Editing an antibody Fv against a bacterial DUF3791 domain-containing protein

Target sequence: MSKEGNFLVYCIEKYKSAKHLTGKQVSELFSQYNVWDYIYSCFEALHTTGDNYIVEDIDLYIEARQQQTIA

Starting antibody: VH: QVQLQESGPGLVKPSETLSLTCTVSGGSISSSGIIWTWIRQSPGKGLEWIGHIIVGLGTVYNPSLKSRLTISIDTSKTQFSLKLSSVTAADTAIYYCVRREGNRGSHIWGQGTMVTVSS VL: DIQMTQSPSSLSASVGDRVTITCQASQDIYNLLNWYQQKPGKAPKLLIYDASNLQTGVPSRFSGSGSGTDFTFTISSLQPEDIATYFCQHALLLRVAFGGGTKVEIK

The site was mostly helical, running from target Tyr38 to Gln68, with a loop at Thr49 and Gly50. At the start, light-chain CDR-L3 lay against target Tyr38, Tyr53 and the acidic Glu56 and Asp57. CDR-L1 covered the loop, while heavy-chain CDR-H2 and CDR-H3 reached target Tyr38 and Ala45, respectively.

Every structure and binding outcome here was computed, not measured. Numbering runs sequentially along each chain, and the baseline means the best design at the time.

1. The first trial made heavy-chain Gly56→Pro and Leu57→Glu, and the variant looked like a worse predicted binder than the baseline. Leu57 had rested against target Asp37 and Tyr38, but the variant could not be placed reliably. Glutamate may have been repelled by Asp37, or proline may have strained the loop.

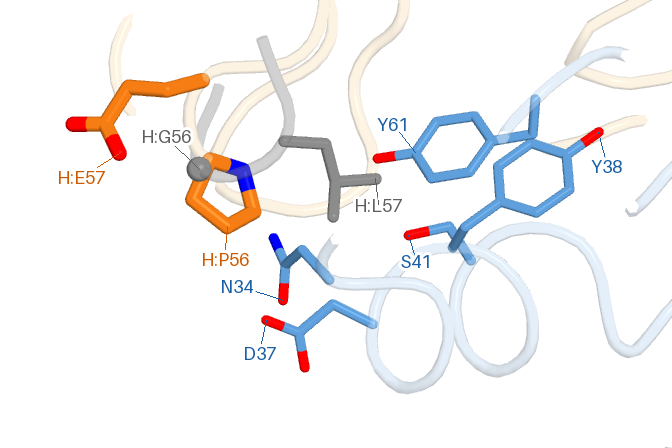
Heavy-chain Gly56→Pro and Leu57→Glu, laid onto the earlier pose near target Asp37 and Tyr38, with old side chains gray, new ones orange and target residues blue. Here and below, any dashes link polar atoms that lie close in one sampled model; a bond that most other predictions lack is treated as absent in the text.

2. What heavy-chain Thr59→Ile and light-chain Arg95→Leu did to predicted binding was reduce it. Thr59 had hydrogen-bonded to target Gln68, and Arg95 had formed salt bridges with target Glu56 and Asp57. Neither greasy replacement could supply those side-chain bonds, and no dependable pose emerged.

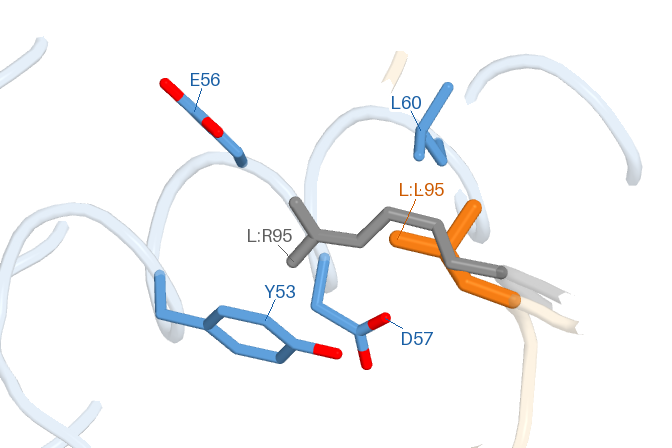
Light-chain Arg95→Leu, laid onto the earlier pose by target Tyr53, Glu56 and Asp57.

3. According to the prediction, light-chain Leu92→Ile and Arg95→Gln made the antibody worse at holding the target. Both original residues had leaned on target Tyr53, and the new arrangement was uncertain. Glutamine is polar but uncharged, so it was probably a poor substitute beside the target's acids.

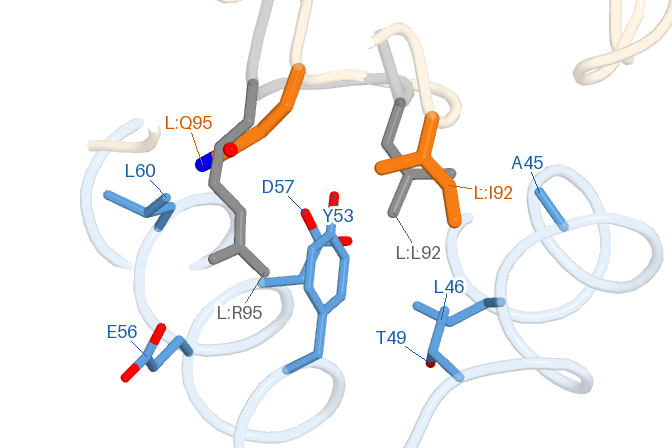
Light-chain Leu92→Ile and Arg95→Gln, laid onto the earlier pose near target Tyr53, Glu56 and Asp57.

4. With heavy-chain Leu57→Ile and light-chain Leu92→Phe, the variant looked like a weaker binder in the model. The leucines had met target Tyr38 and Tyr53, respectively, and their replacements found no convincing fit. Both edits stayed hydrophobic, which suggested that shape mattered at one position or both.

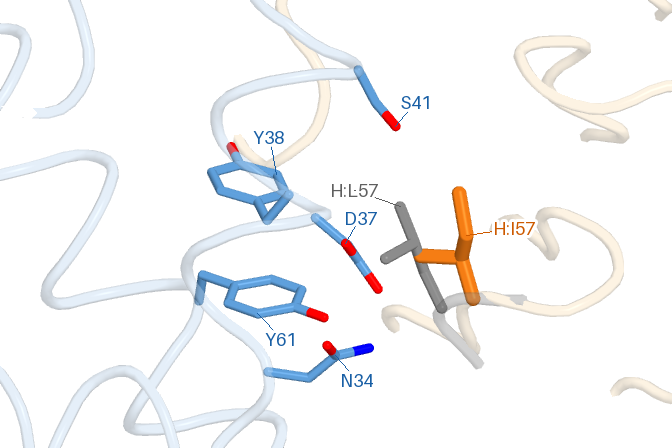
Heavy-chain Leu57→Ile, laid onto the earlier pose by target Asp37 and Tyr38.

5. The effect of heavy-chain Leu57→Asn and Tyr61→Asp was to lower predicted binding. The binder's Tyr61 had made no lasting target contact, whereas Leu57 had covered target Tyr38. Polar asparagine may have suited that ring less well, though the pose was too uncertain to tell.

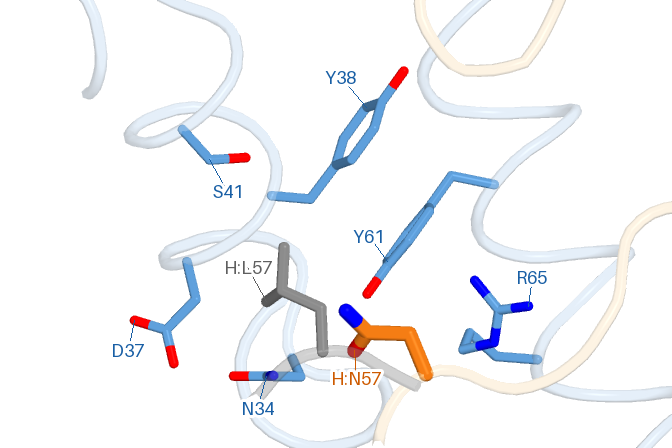
Heavy-chain Leu57→Asn near target Asp37, Tyr38 and Tyr61.

6. Light-chain Tyr30→Thr and Leu93→Tyr left the antibody no better or worse at holding the target, by prediction. Thr30 gave up the tyrosine's contacts with target Gly50 and Tyr53, but stayed against Thr49 and hydrogen-bonded to Thr48. Tyr93 met target Tyr38 and Cys42, as leucine had. This looked like an even trade, and the starting design remained the baseline.

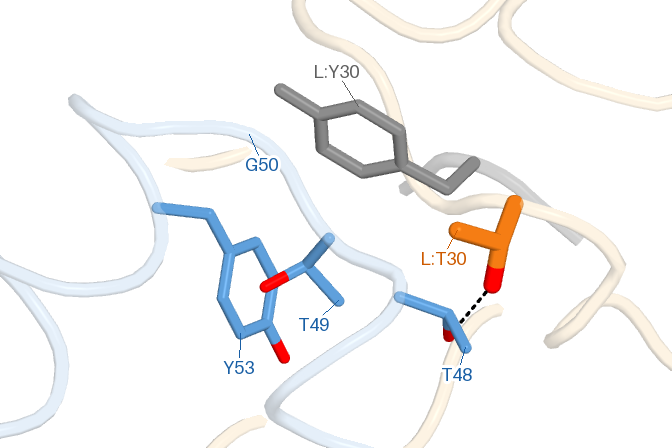
Light-chain Tyr30→Thr beside target Thr48, Thr49, Gly50 and Tyr53.

7. The variant with heavy-chain Asn103→Ile and light-chain His90→Phe looked like a poorer predicted binder. Asn103 had touched target Ala45, and His90 had hydrogen-bonded to target Tyr53. Phenylalanine keeps a ring but cannot make that bond, one possible reason the complex became uncertain.

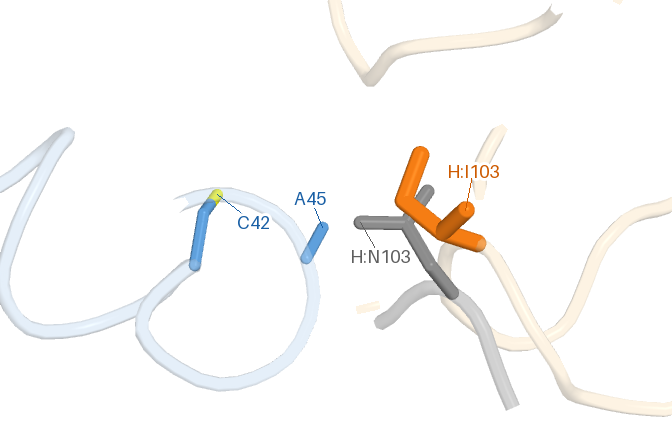
Heavy-chain Asn103→Ile near target Cys42 and Ala45.

8. What heavy-chain Thr59→Lys and Gly102→Ile did to computed binding was improve it. Lys59 still hydrogen-bonded to target Gln68, now through its backbone. Glycine had offered no stable contact, but Ile102 settled against target Cys42, and neighbouring heavy-chain Asn103 gained contact with target Glu44 and a bond to the Ala45 backbone. Filling a hydrophobic gap plausibly helped, though neither edit was tested alone. Both entered the baseline.

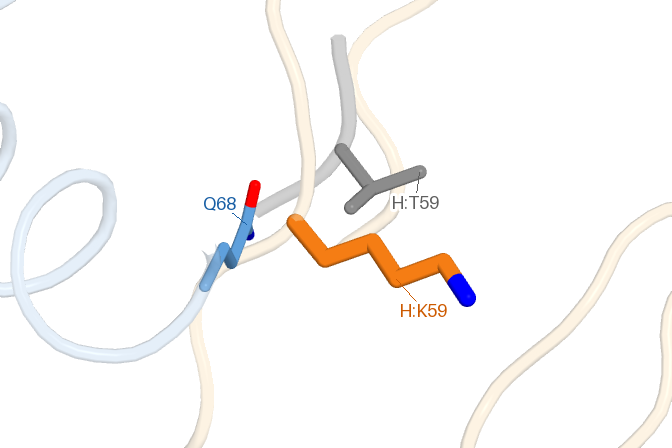
Heavy-chain Thr59→Lys beside target Gln68.

9. In the prediction, heavy-chain Leu57→Ile and light-chain Leu92→Asp made the antibody far worse at holding the target. Leu57 had lain against target Asp37 and Tyr38, and Leu92 against target Ala45 and Tyr53. No credible pose remained. Burying a charge at 92 could be costly, and isoleucine's branch near the backbone may have fitted badly at 57.

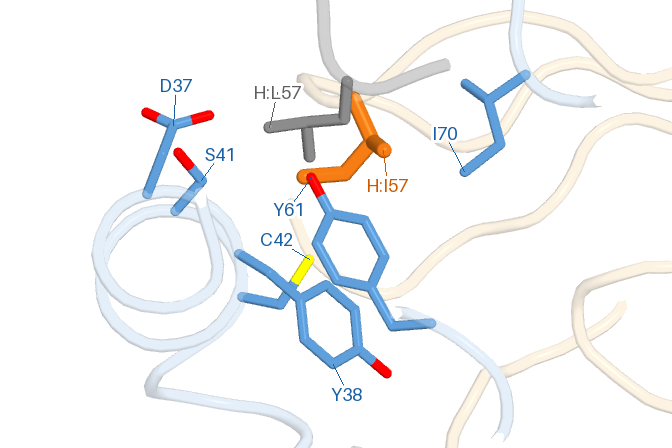
Heavy-chain Leu57→Ile near target Asp37, Tyr38 and Tyr61.

10. With heavy-chain Val60→Ile and light-chain Leu32→Lys, the variant looked like a better binder in the model. Leu32 had by then only grazed target Thr49, whereas Lys32 hydrogen-bonded to target Thr48. Ile60 actually touched target Ala64 less than valine had, and light-chain Leu92 lost target Ala45. The new polar bond may have helped, but the contacts explained the gain only partly. Both edits were carried forward.

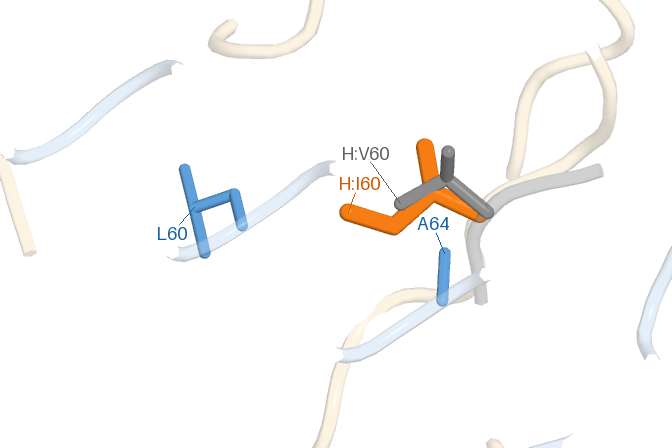
Heavy-chain Val60→Ile near target Leu60 and Ala64.

11. The effect of light-chain Asp28→Tyr and Arg95→Tyr was to cut predicted binding sharply. Asp28 had only brushed target Tyr53, while Arg95 had bonded to that residue's backbone and paired with target Glu56. The variant had no trustworthy pose. An aromatic ring apparently replaced the positive charge no better than leucine or glutamine had.

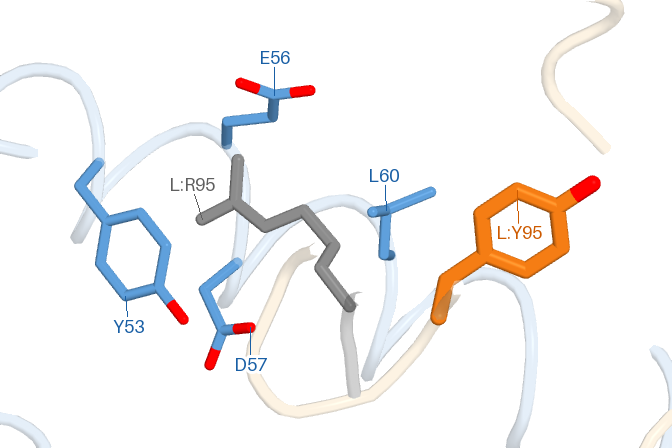
Light-chain Arg95→Tyr, laid onto the earlier pose by target Tyr53, Glu56 and Asp57.

12. Heavy-chain Gly58→Met and light-chain Asp28→Val made the antibody worse at holding the target, according to the model. Met58 reached target Tyr61, Ala64 and Arg65, where glycine had made no regular contact, and Val28 stayed marginal. However, heavy-chain Leu57 lost target Tyr38 and its backbone bond to target Tyr61. The added contacts may have come at that neighbour's expense.

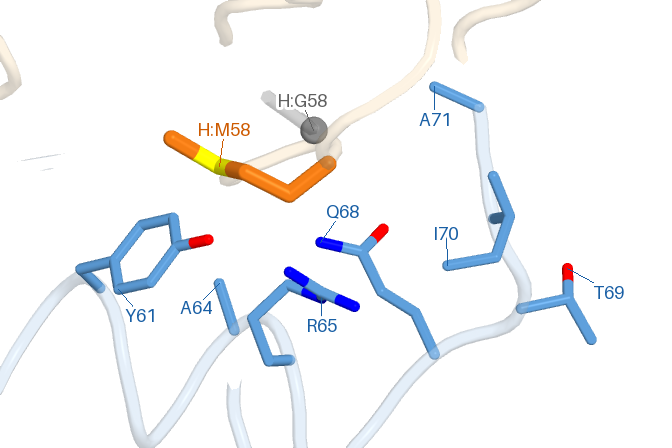
Heavy-chain Gly58→Met near target Tyr61, Ala64 and Arg65.

13. The variant with heavy-chain Leu57→Met and light-chain Tyr30→Arg looked like a stronger predicted binder. Met57 left target Asp37, lay against Tyr38 and Tyr61, and made a backbone-to-backbone bond with Arg65. Arg30 traded target Gly50 and Tyr53 for bonds to the backbone of Thr48 and Thr49. Heavy-chain Arg104 gained a salt bridge with target Glu44, although light-chain Leu92 and Arg95 each lost an interaction with target Tyr53. Flexible methionine plausibly suited the aromatic rings, and arginine the loop's carbonyls. The pair joined the baseline together.

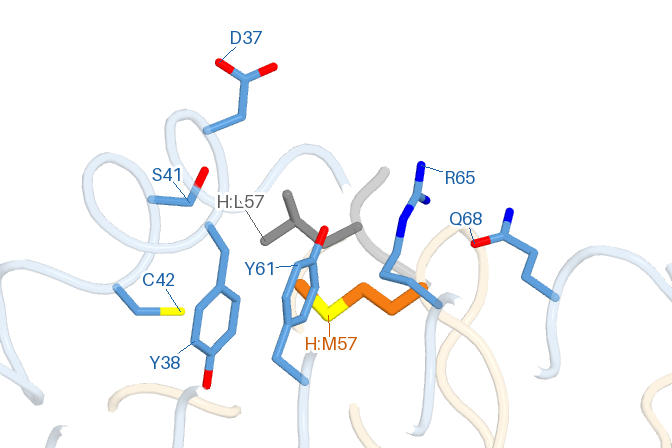
Heavy-chain Leu57→Met near target Tyr38, Tyr61 and Arg65.

14. What light-chain Asn31→Lys and Leu92→Asn did to modelled binding was reduce it greatly. Lys31 merely skimmed target Thr48. Asn92 bonded to the target Ala45 backbone in place of leucine's nonpolar contact there and its backbone bond to target Tyr53. The pose shifted, and heavy-chain Ile60 came away from target Leu60 and Ala64. Leu92 may have helped seat the whole antibody.

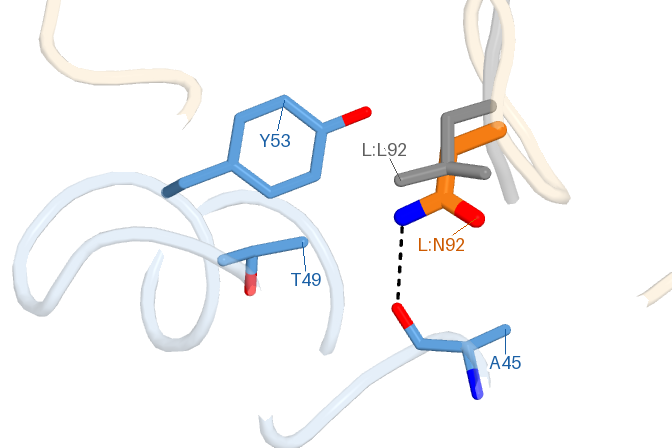
Light-chain Leu92→Asn near target Ala45, Thr49 and Tyr53.

15. By prediction, heavy-chain Arg100→Asp and Asn103→Gly made the antibody much worse at holding the target. Arg100 had made no consistent target contact, but Asn103 had bonded to the backbone of target Ser41 and Ala45. Glycine has no side chain to do this, and the pose became unreliable. The charge reversal at 100 could also have disturbed the loop.

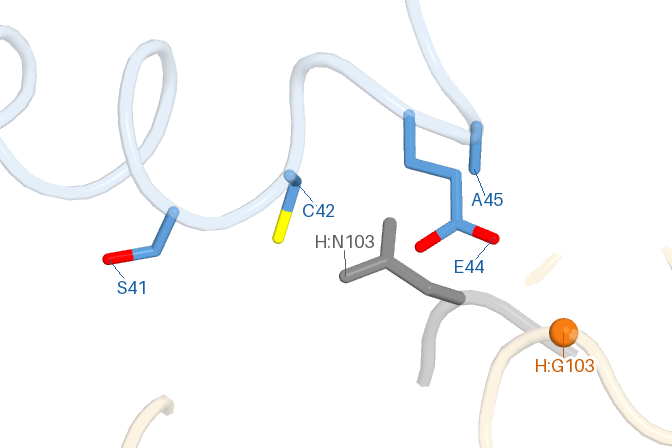
Heavy-chain Asn103→Gly, laid onto the earlier pose by target Ser41, Glu44 and Ala45.

16. With heavy-chain Gly58→Tyr and Lys59→Leu, the variant looked like neither a better nor a worse predicted binder. Both original residues had been peripheral. Tyr58 now hydrogen-bonded to target Arg65 and touched Ile70, while Leu59 met target Thr69. Meanwhile, heavy-chain Gly56, Ile60 and Lys66 lost interactions with target Arg65, Leu60 and Glu63, respectively. Gains and losses seemed to cancel, and the baseline stood.

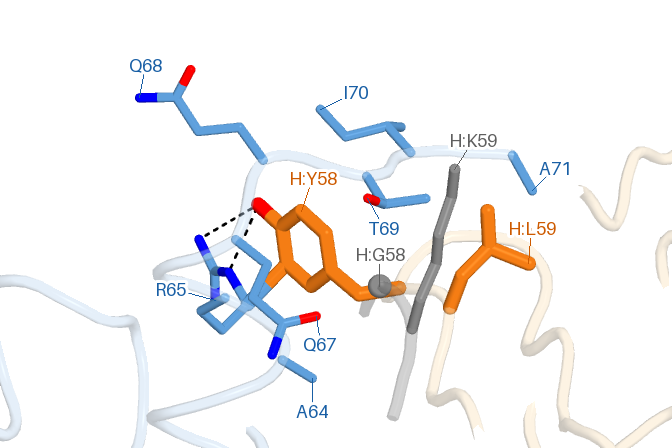
Heavy-chain Gly58→Tyr and Lys59→Leu near target Arg65, Thr69 and Ile70.

17. What heavy-chain Lys59→Asn and light-chain Gln27→Glu did to predicted binding was essentially nothing. Position 59 stayed at the fringe, and position 27 switched its hydrogen bond from target Glu56 to Asn52, perhaps avoiding a like charge. Light-chain Arg95 and heavy-chain Arg104 lost their salt bridges, so the contacts did not readily explain the tie. Neither edit was kept.

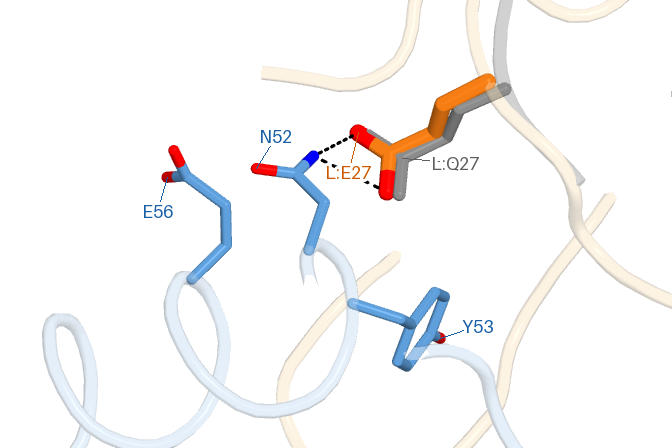
Light-chain Gln27→Glu near target Asn52, Tyr53 and Glu56.

18. According to the prediction, heavy-chain Asn103→Gly and light-chain Leu92→Asn made the antibody far worse at holding the target. Both original side chains had rested on target Ala45, and without them no clear pose formed. Each edit had already appeared in a much weaker predicted binder, suggesting that this patch mattered.

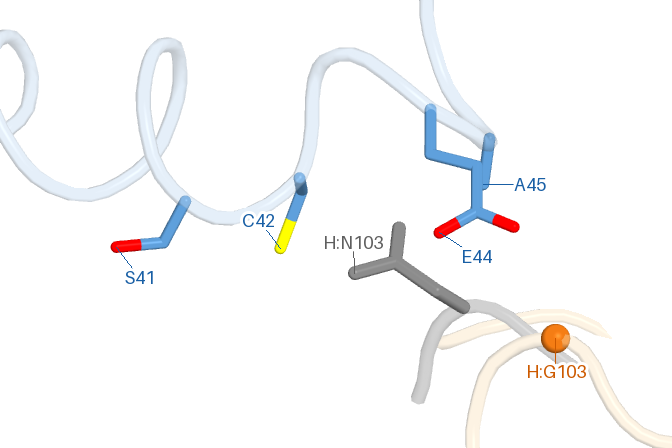
Heavy-chain Asn103→Gly, laid onto the earlier pose by target Ser41, Cys42 and Ala45.

The best design came from trial 13. It carried heavy-chain Leu57→Met, Thr59→Lys, Val60→Ile and Gly102→Ile, with light-chain Tyr30→Arg and Leu32→Lys. It was predicted to bind far better than the start, although its modelled interface was only moderately certain.

Final antibody: VH: QVQLQESGPGLVKPSETLSLTCTVSGGSISSSGIIWTWIRQSPGKGLEWIGHIIVGMGKIYNPSLKSRLTISIDTSKTQFSLKLSSVTAADTAIYYCVRREINRGSHIWGQGTMVTVSS VL: DIQMTQSPSSLSASVGDRVTITCQASQDIRNKLNWYQQKPGKAPKLLIYDASNLQTGVPSRFSGSGSGTDFTFTISSLQPEDIATYFCQHALLLRVAFGGGTKVEIK

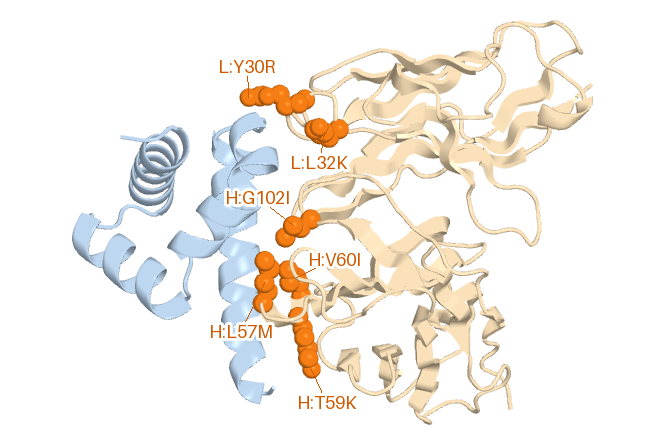
The whole final complex, with the target pale blue, the binder pale orange and side chains that differ from the start as orange spheres.

Edits always came in pairs, so lessons about single positions remained inferences. The predictions favored hydrophobic cover for target Tyr38, Cys42, Ala45, Leu60 and Tyr61, supplied by heavy-chain Met57, Ile60 and Ile102 and light-chain Leu92, Leu93 and Leu94.

Around that core they favored polar partners: heavy-chain Asn103 for the backbone of target Ser41 and Ala45, light-chain His90 for target Tyr53, and a hydrogen-bond donor such as light-chain Arg30 for the target's Thr48 and Thr49. Positive side chains faced the target's acids, notably light-chain Arg95 at Glu56, with heavy-chain Arg104 at Glu44 and Lys66 at Glu63. Heavy-chain 59 appeared tolerant.

The predictions argued against replacing light-chain Arg95, Leu92 or heavy-chain Asn103, and against polar or β-branched residues at heavy-chain 57. Extra bulk at heavy-chain 58 brought no predicted gain, apparently because it displaced contacts already in place.